Interviewer: A lysine on one of the target's strands sits among acidic side chains and tryptophans from the starting antibody Fv. The target is a translation initiation factor SUI1 family protein from Chloroflexota, possibly a single domain of it.

Target sequence: MSNNKTVWSSEEGDLRKKQSASHTKSLPPQQQTIYLHRETSGRNGTPVSLVKNLVLSAEDMKALAKKLKQQCGTGGTIKDGVIEIQGEHRQKIAEILMKLGYKVKIAGG

Starting Fv: VH: QVQLVQSGAEVKKPGASVKVSCKAFGYTFTGYDIHWVRQAPGQGLEWVGWINPNSGVTNYAQKFQGRVTMTRDTSISTAYMELSRLRSDDTAVYYCAREAKQYVAFEIWGQGTMVTVSS VL: DIQMTQSPSSVSASVGDRVTIACRASESVSSKVNWYQQRPGKAPQLLIYAASKLQSGVPSRFSGSGSGTDFTLTINSLQPEDFATYYCQQSFYEPWTFGGGTKLEIK

This is the structural model for those sequences.
């Protein structure tokens, strides 16, 4: 990455917030294929539905995660560009994403 | 003019490995997932897995997990499937197939590669 | 895994006949069913995707219908070149499972 970050001082010029993790512009849903995986986490093997291969801005990623949590009625988080939804919800998530225009592939397991 | 061309037939002994190639022509190789499907003689079709040639990400049918490796070389537009610890019931024609851009269907198929596993 | 049960396993028909091949999924796959034709000694070729959509270049005598668990492929006015084995495939949920095939023999 080019390291041309600028820090502005209050004496002169613009004080920029330190690096916001510079992130992607969102692609339209029709230009993305989303992969849905299941993972078990924790000592009890609790299922987590993973939403992978998203090309979305941080704002759009948060909005999508909120929609998925609400419609699945469960918790979730975003980790390293992957939306994690508690529980086994891959089929429901696929339906939601397909209605939004995404191409979706559900991994087995 | 879009086509997938596979490597030639292979004869292997049990316990060996085989690596089948699938070269793409006439389209942007990295833009489409490549699937592998096999067909034992006189039998139906069985999905083995896929690779995204752009990222190198793979997913394999559970039956083959641990024995199959799918790779690609984008500089020569070629996908590979390697199957290890061969046994006689791996005897089959192995096809590569290109997934369509907008839907999950196998739109373009290679001609198939016969792999025979016998002692 | 989603199992795809095809019927009949084989059928014998005359040129000009209408042939219908059924495919049942063990659970709902929405409209995510494809149909392939495989002529003897050849690779499969896509005929129908998304249950009912005709692939480019496929003759209009082929059609598909269904959603959920029950799907059909219909060939109207059967031609000699339609001698082949036909496979359905669900594309909703990995592994992408195929039906067992229907061998169509021309009388």
């Amino acid at each position: 990455m080019s390291n041309n970050k600028t820090v502005w001082s209050s004496e002169e010029g613009d004080l920029r917030k330190k690096q916001s993790a510079s992130h992607t512009k969102s692609l339209p849903p029709q230009q993305q294929t989303i992969y849905l995986h299941r993972e078990t986490s924790g000592r009890n093997g609790t299922p987590v539905s993973l939403v992978k291969n998203l090309v979305l801005s941080a704002e759009d990623m948060k909005a999508l995660a909120k929609k998925l949590k609400q419609q699945c009625g469960t918790g979730g988080t975003i980790k390293d560009g992957v939306i994690e939804i508690q529980g086994e919800h891959r089929q429901k998530i696929a339906e939601i994403l397909m209605k939004l225009g995404y191409k979706v592939k559900i991994a087995g397991g | 003019q879009v086509q997938l061309v596979q490597s030639g037939a292979e004869v292997k002994k049990p316990g060996a490995s085989v690596k089948v190639s699938c070269k793409a022509f006439g389209y942007t190789f990295t833009g489409y997932d490549i699937h592998w499907v096999r067909q034992a003689p006189g039998q139906g079709l069985e999905w083995v897995g896929w690779i995204n040639p752009n990222s190198g990400v793979t997913n394999y049918a559970q039956k083959f997990q641990g024995r199959v490796t799918m790779t690609r070389d984008t500089s020569i537009s070629t996908a590979y499937m390697e199957l290890s610890r061969l046994r006689s019931d791996d005897t089959a024609v192995y096809y590569c197939a290109r997934e369509a851009k907008q839907y999950v269907a196998f739109e373009i198929w290679g001609q198939g590669t016969m792999v025979t596993v016998s002692s | 895994d989603i199992q795809m049960t095809q019927s009949p396993s084989s059928v014998s028909a005359s040129v000009g006949d209408r042939v219908t091949i059924a495919c049942r999924a063990s659970e709902s796959v929405s409209s995510k069913v494809n149909w392939y034709q495989q002529r003897p000694g050849k690779a499969p070729q896509l005929l129908i995707y998304a249950a009912s959509k005709l692939q480019s270049g496929v003759p209009s005598r082929f059609s598909g219908s269904g959603s959920g668990t029950d799907f059909t492929l219909t060939i109207n006015s059967l031609q000699p070149e339609d001698f082949a084995t036909y496979y359905c495939q669900q594309s909703f949920y990995e592994p992408w499972t195929f039906g067992g095939g229907t061998k169509l023999e021309i009388k």

How does the antibody meet that lysine?

Designer: All structures and outcomes here are computed, and none has been confirmed by experiment. Numbering is sequential along each chain, with H: for heavy, L: for light and no prefix for the target. The lysine is Lys105. It forms salt bridges with H:Asp33 and H:Glu99 and rests against H:Trp50 and L:Trp96. Nearby, the heavy chain meets Tyr35 and Lys103, while the light chain reaches Ile106 and the helix carrying Gln91 and Met98.

Interviewer: What does L:Y93G do in CDR-L3?

Designer: It is predicted to impair binding. L:Tyr93 lies against Ile106, whereas the glycine mutant cannot be placed reliably on the target. Removing the side chain probably costs hydrophobic contact and may loosen the loop. The starting design remains the baseline, the best design so far.

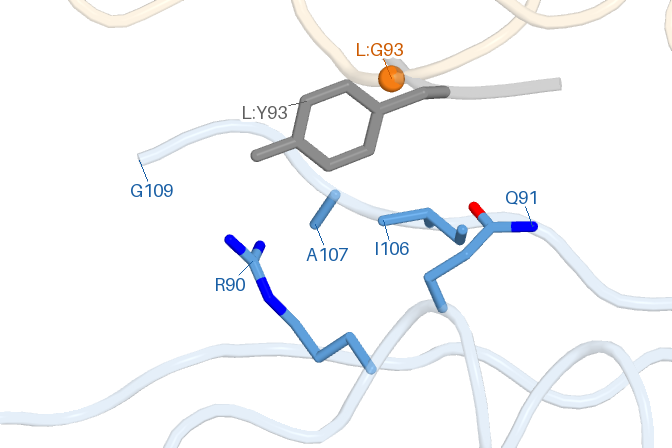
L:Y93G is shown near Gln91, Ile106 and Ala107, with the old side chain gray, the new one orange and target residues blue. Only one of the repeated predictions is pictured each time, with dashes for its possible hydrogen bonds; a bond that most other predictions lack is treated as absent in the text.

Interviewer: And H:N52H in CDR-H2 together with H:E99D in CDR-H3?

Designer: This mutant is predicted to bind worse, so neither substitution stays. In the baseline, H:Asn52 hydrogen-bonds to Tyr35, and H:Glu99 forms salt bridges with Lys103 and Lys105. The mutant has no dependable pose to compare. Aspartate keeps the charge but may be too short, or histidine may fit poorly beside Tyr35; the effects cannot be separated.

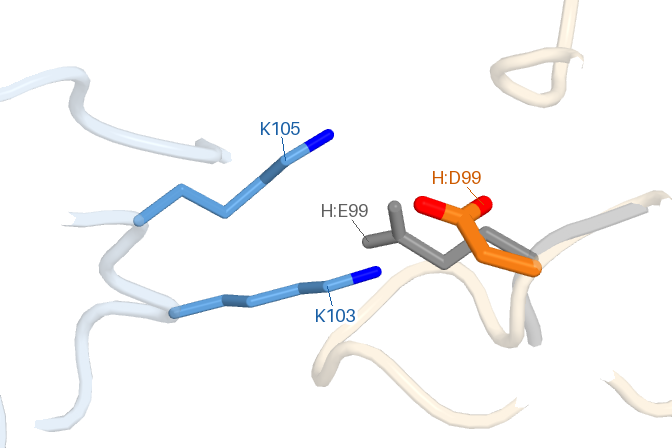
H:E99D appears beside Lys103 and Lys105, with the mutant laid onto the earlier design's pose.

Interviewer: What about H:E99Q with L:F92L in CDR-L3?

Designer: The modelled interface deteriorates, and the baseline stands. Glutamine has roughly glutamate's reach but lacks the charge that pairs with the target's lysines. Leucine removes the aromatic ring that lies against Gln91. Either loss could matter, and where this mutant sits on the target is uncertain.

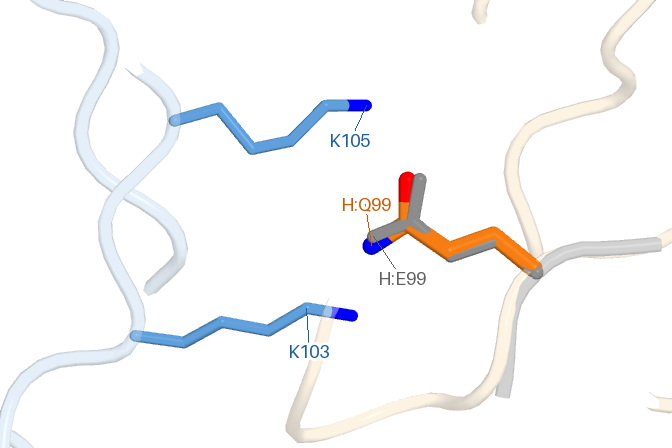
H:E99Q is shown with Lys103 and Lys105, the mutant superimposed on the earlier design's pose.

Interviewer: How does L:Y93I fare?

Designer: It is predicted to improve binding and becomes the baseline. Isoleucine contacts Ile106 just as tyrosine does, so the contacts alone don't explain the gain. Taken with the glycine result, it suggests that this spot needs a side chain, and that an aliphatic one fits Ile106 better than a broad ring with a polar tip.

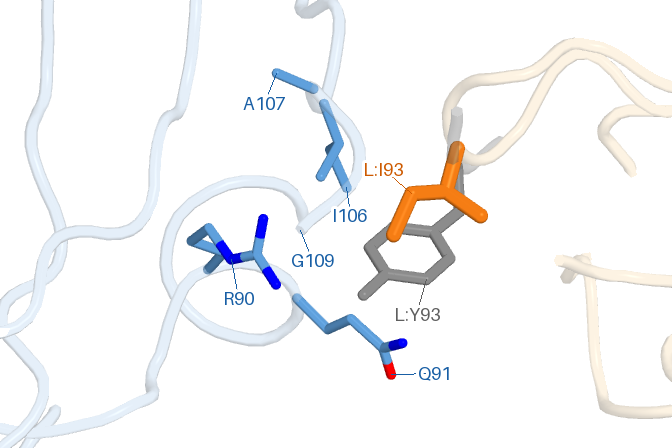
L:Y93I is shown with Arg90, Gln91, Ile106 and Ala107.

Interviewer: What happens with H:V104T in CDR-H3?

Designer: The modelled interaction gets stronger, and threonine is carried forward. H:Val104 leans on Lys105, while the threonine leans on Lys103. The pose shifts too: L:Phe92 reaches Ile106, L:Ile93 reaches Gln91, and L:Glu94 gains a backbone-to-backbone hydrogen bond with Gly108. A polar residue of valine's size may suit these charged neighbours, though the benefit could come from the light chain's new seating.

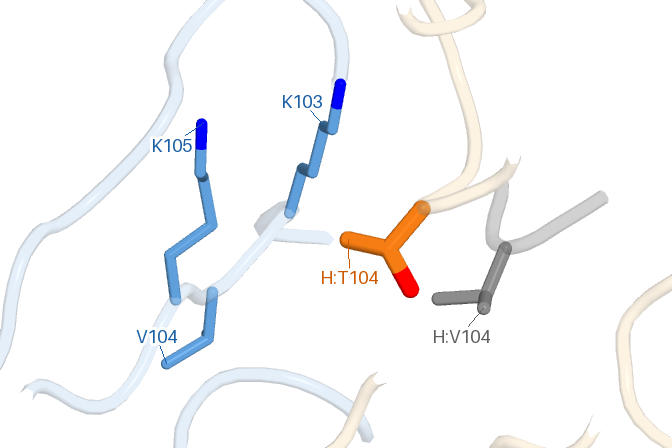
H:V104T is shown beside the target's Lys103, Val104 and Lys105.

Interviewer: And H:T58I in CDR-H2 combined with L:K32I in CDR-L1?

Designer: Together they are predicted to boost binding, and both join the baseline. H:Thr58 has no consistent target contact, but isoleucine there meets Ser9. L:Lys32 by now only grazes the target's Met98 and Val104, whereas isoleucine settles against Met98, plausibly because a nonpolar side chain suits methionine. Meanwhile H:Glu99 loses its packing against Lys105. Neither substitution can be credited alone.

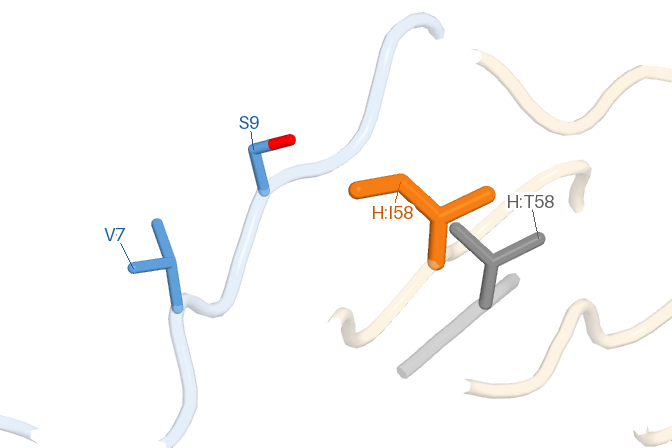
H:T58I is shown near Val7 and Ser9.

Interviewer: What does L:F92W do?

Designer: The modelled interface improves, making this the new baseline. Phenylalanine contacts Gln91, Ala94 and Ile106. In a shifted pose, tryptophan keeps those, extends along the helix to Glu95 and Met98, and hydrogen-bonds to Gln91. Its larger ring system seems well matched to this surface, and it carries an NH donor that phenylalanine lacks.

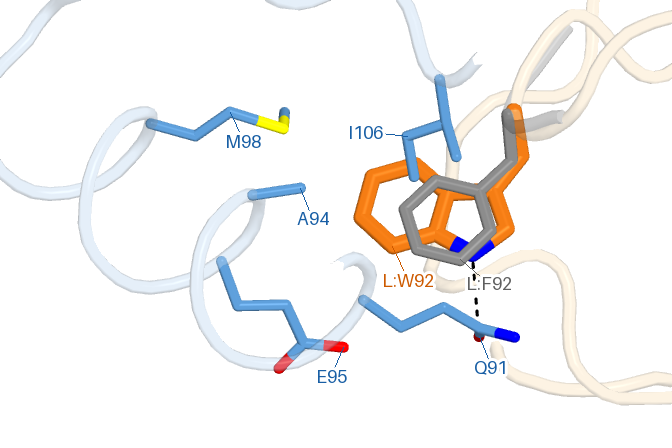
L:F92W is shown among Gln91, Ala94, Glu95, Met98 and Ile106.

Interviewer: How about H:Q102W in CDR-H3?

Designer: That is predicted to diminish binding, so glutamine stays. H:Gln102 only brushes Gln30 and Lys103, while tryptophan lies against Gln30 in a target loop. The added contact doesn't explain the decline. Perhaps a bulky aromatic group is a poor match for this polar patch.

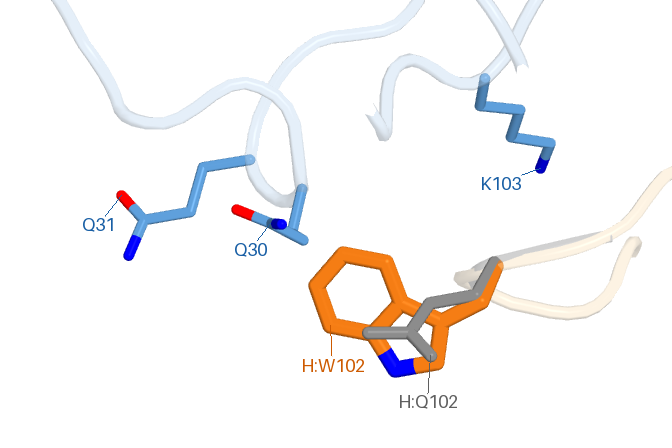
H:Q102W appears with Gln30, Gln31 and Lys103, the old binder laid onto the new pose.

Interviewer: And H:T104Q with H:E107D, both in CDR-H3?

Designer: The modelled interaction gets weaker, and both are dropped. H:Thr104 now only skims the strand from Lys103 to Lys105, while glutamine hydrogen-bonds to the backbone of the target's Val104. But the pose moves, and H:Lys101 loses its backbone hydrogen bond to Lys103, L:Ile32 its packing with Met98, and L:Trp96 its packing with Lys105. Those losses may outweigh the new bond. Neither residue at H:107 has a steady target contact, though an indirect effect remains possible.

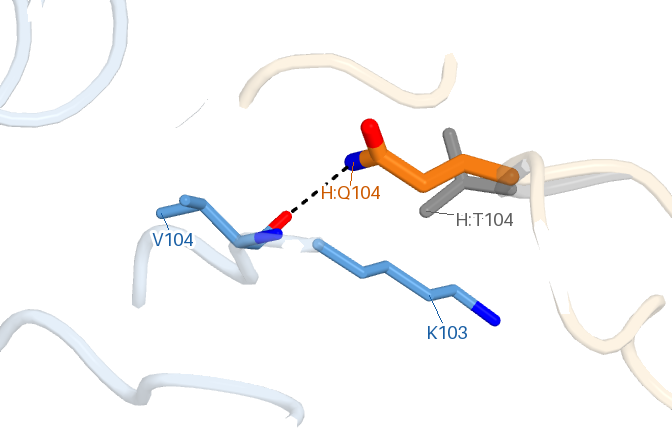
H:T104Q appears beside the target's Lys103 and Val104, with the old binder fitted onto the new pose.

Interviewer: What comes of H:K101R in the same loop?

Designer: Predicted binding is about the same, and the baseline keeps lysine. Its backbone hydrogen bond to Lys103 gives way to arginine's glancing contacts with Gln31 and Lys103. As the pose shifts, H:Val57 meets Trp8. The positive charge is conserved, and the loss and gain may offset each other.

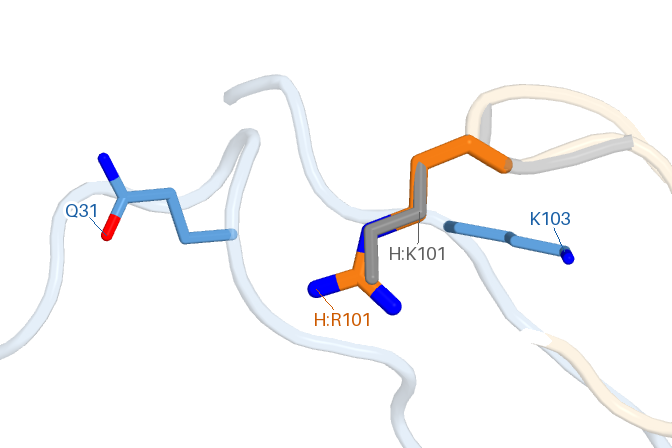
H:K101R is shown near Gln31 and Lys103, the old binder overlaid on the new pose.

Interviewer: And H:Y103V, also in CDR-H3?

Designer: The modelled interface is essentially unchanged in strength, so tyrosine stays. Either side chain makes only faint contact with the target's Lys103, although H:Gln102 comes to rest against Gln30 in the mutant. The aromatic ring appears to contribute little here.

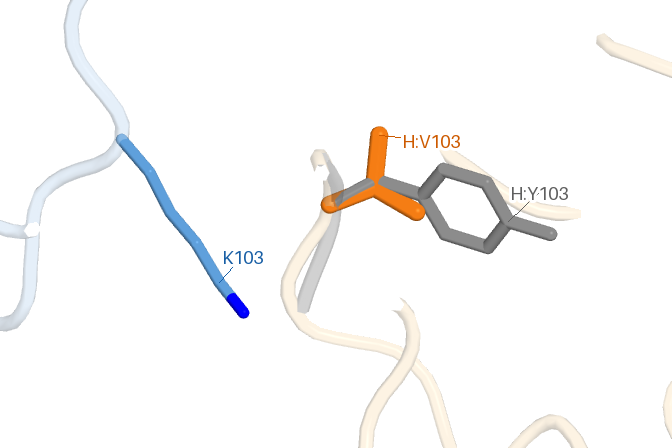
H:Y103V is shown with the target's Lys103, the old binder placed on the new pose.

Interviewer: How does L:I93M compare?

Designer: It is predicted to bind about as well, and isoleucine is retained. Despite a shift in pose, methionine lies against Gln91 and Ile106 just as isoleucine does. That fits a preference for a sizeable aliphatic side chain, branched or not.

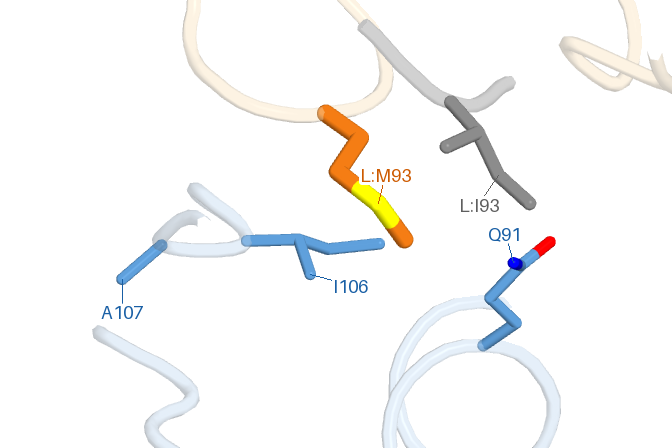
L:I93M is shown beside Gln91, Ile106 and Ala107.

Interviewer: What about H:A100K together with H:Y103P in CDR-H3?

Designer: This mutant is predicted to bind far worse and is set aside. H:100 keeps its backbone hydrogen bond to Lys103, and proline, like tyrosine, hardly reaches that lysine. The pose changes, with H:Thr104 gaining a hydrogen bond to Lys103 and L:Ile32 losing its packing against Met98. These contacts don't account for so large a drop. An extra positive charge near the target's lysines could be repelled, or proline could distort the loop, but neither substitution is seen alone.

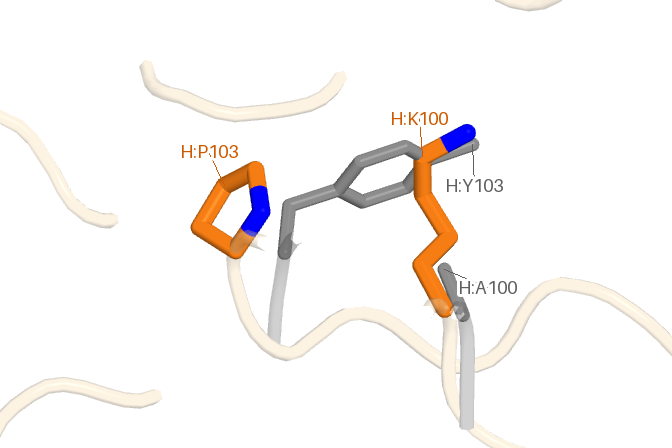
H:A100K and H:Y103P are shown with the old binder laid onto the new pose and no target residue close enough to draw.

Interviewer: What does H:N52V do?

Designer: It makes little difference to predicted binding, and asparagine remains. H:Asn52 hydrogen-bonds to Tyr35 in the starting design but only grazes it in this baseline. Valine does likewise in a shifted pose, so there is probably little polar contact left to lose.

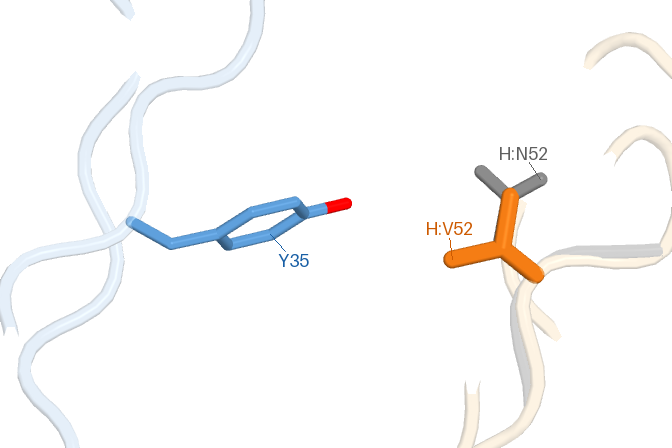
H:N52V appears next to Tyr35, with the old binder superimposed on the new pose.

Interviewer: And H:W50Y in CDR-H2?

Designer: The modelled interaction holds roughly level, and the baseline keeps tryptophan. H:Trp50 sits against Tyr35 and Lys105, whereas tyrosine touches them only lightly as the pose moves. The contacts don't show why that costs so little, but a smaller aromatic ring seems tolerated.

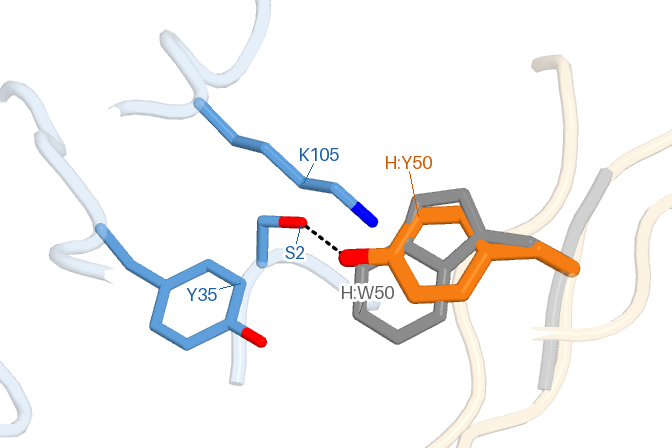
H:W50Y is shown with Ser2, Tyr35 and Lys105, the old binder laid onto the new pose.

Interviewer: Which design comes out best overall?

Designer: The one carrying H:T58I, H:V104T, L:K32I, L:F92W and L:Y93I, which is predicted to bind far better than the start.

Its sequence: VH: QVQLVQSGAEVKKPGASVKVSCKAFGYTFTGYDIHWVRQAPGQGLEWVGWINPNSGVINYAQKFQGRVTMTRDTSISTAYMELSRLRSDDTAVYYCAREAKQYTAFEIWGQGTMVTVSS VL: DIQMTQSPSSVSASVGDRVTIACRASESVSSIVNWYQQRPGKAPQLLIYAASKLQSGVPSRFSGSGSGTDFTLTINSLQPEDFATYYCQQSWIEPWTFGGGTKLEIK

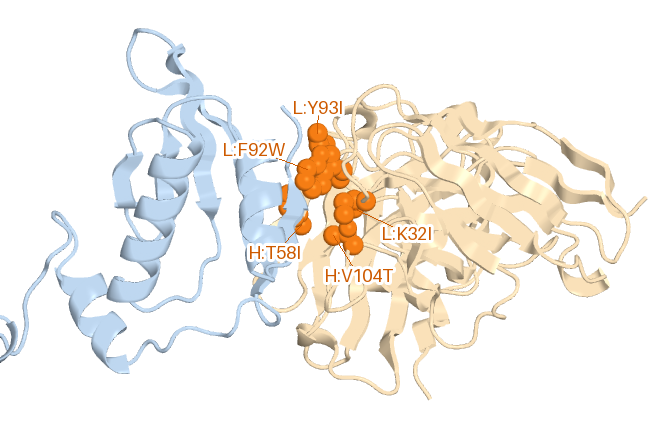
The whole final complex shows the target in pale blue and the binder in pale orange, with side chains that differ from the start as orange spheres.

Interviewer: So what does this target want from a binder?

Designer: The predictions favor acidic residues facing its lysines: H:Asp33 for Lys105, and H:Glu99 for Lys103 and Lys105. Aromatic rings at H:50 and L:96 flank Lys105. Backbone hydrogen bonds tie H:100 and H:101 to Lys103, and L:94 to Ile106 and Gly108.

Across the helix and Ile106, they favor tryptophan at L:92 and isoleucine or methionine at L:93. Small, polar threonine suits H:104. Isoleucines at L:32 and H:58, facing Met98 and Ser9, are supported only as a pair. H:50, H:52, H:101 and H:103 each tolerate the single substitution tried there.

They argue against glycine at L:93 and tryptophan at H:102. Less certainly, because the evidence comes from paired substitutions, they discourage shortening or neutralizing H:Glu99, lengthening H:104, or putting lysine at H:100 alongside proline at H:103. New contacts appear most useful when they leave the rest of the interface largely in place.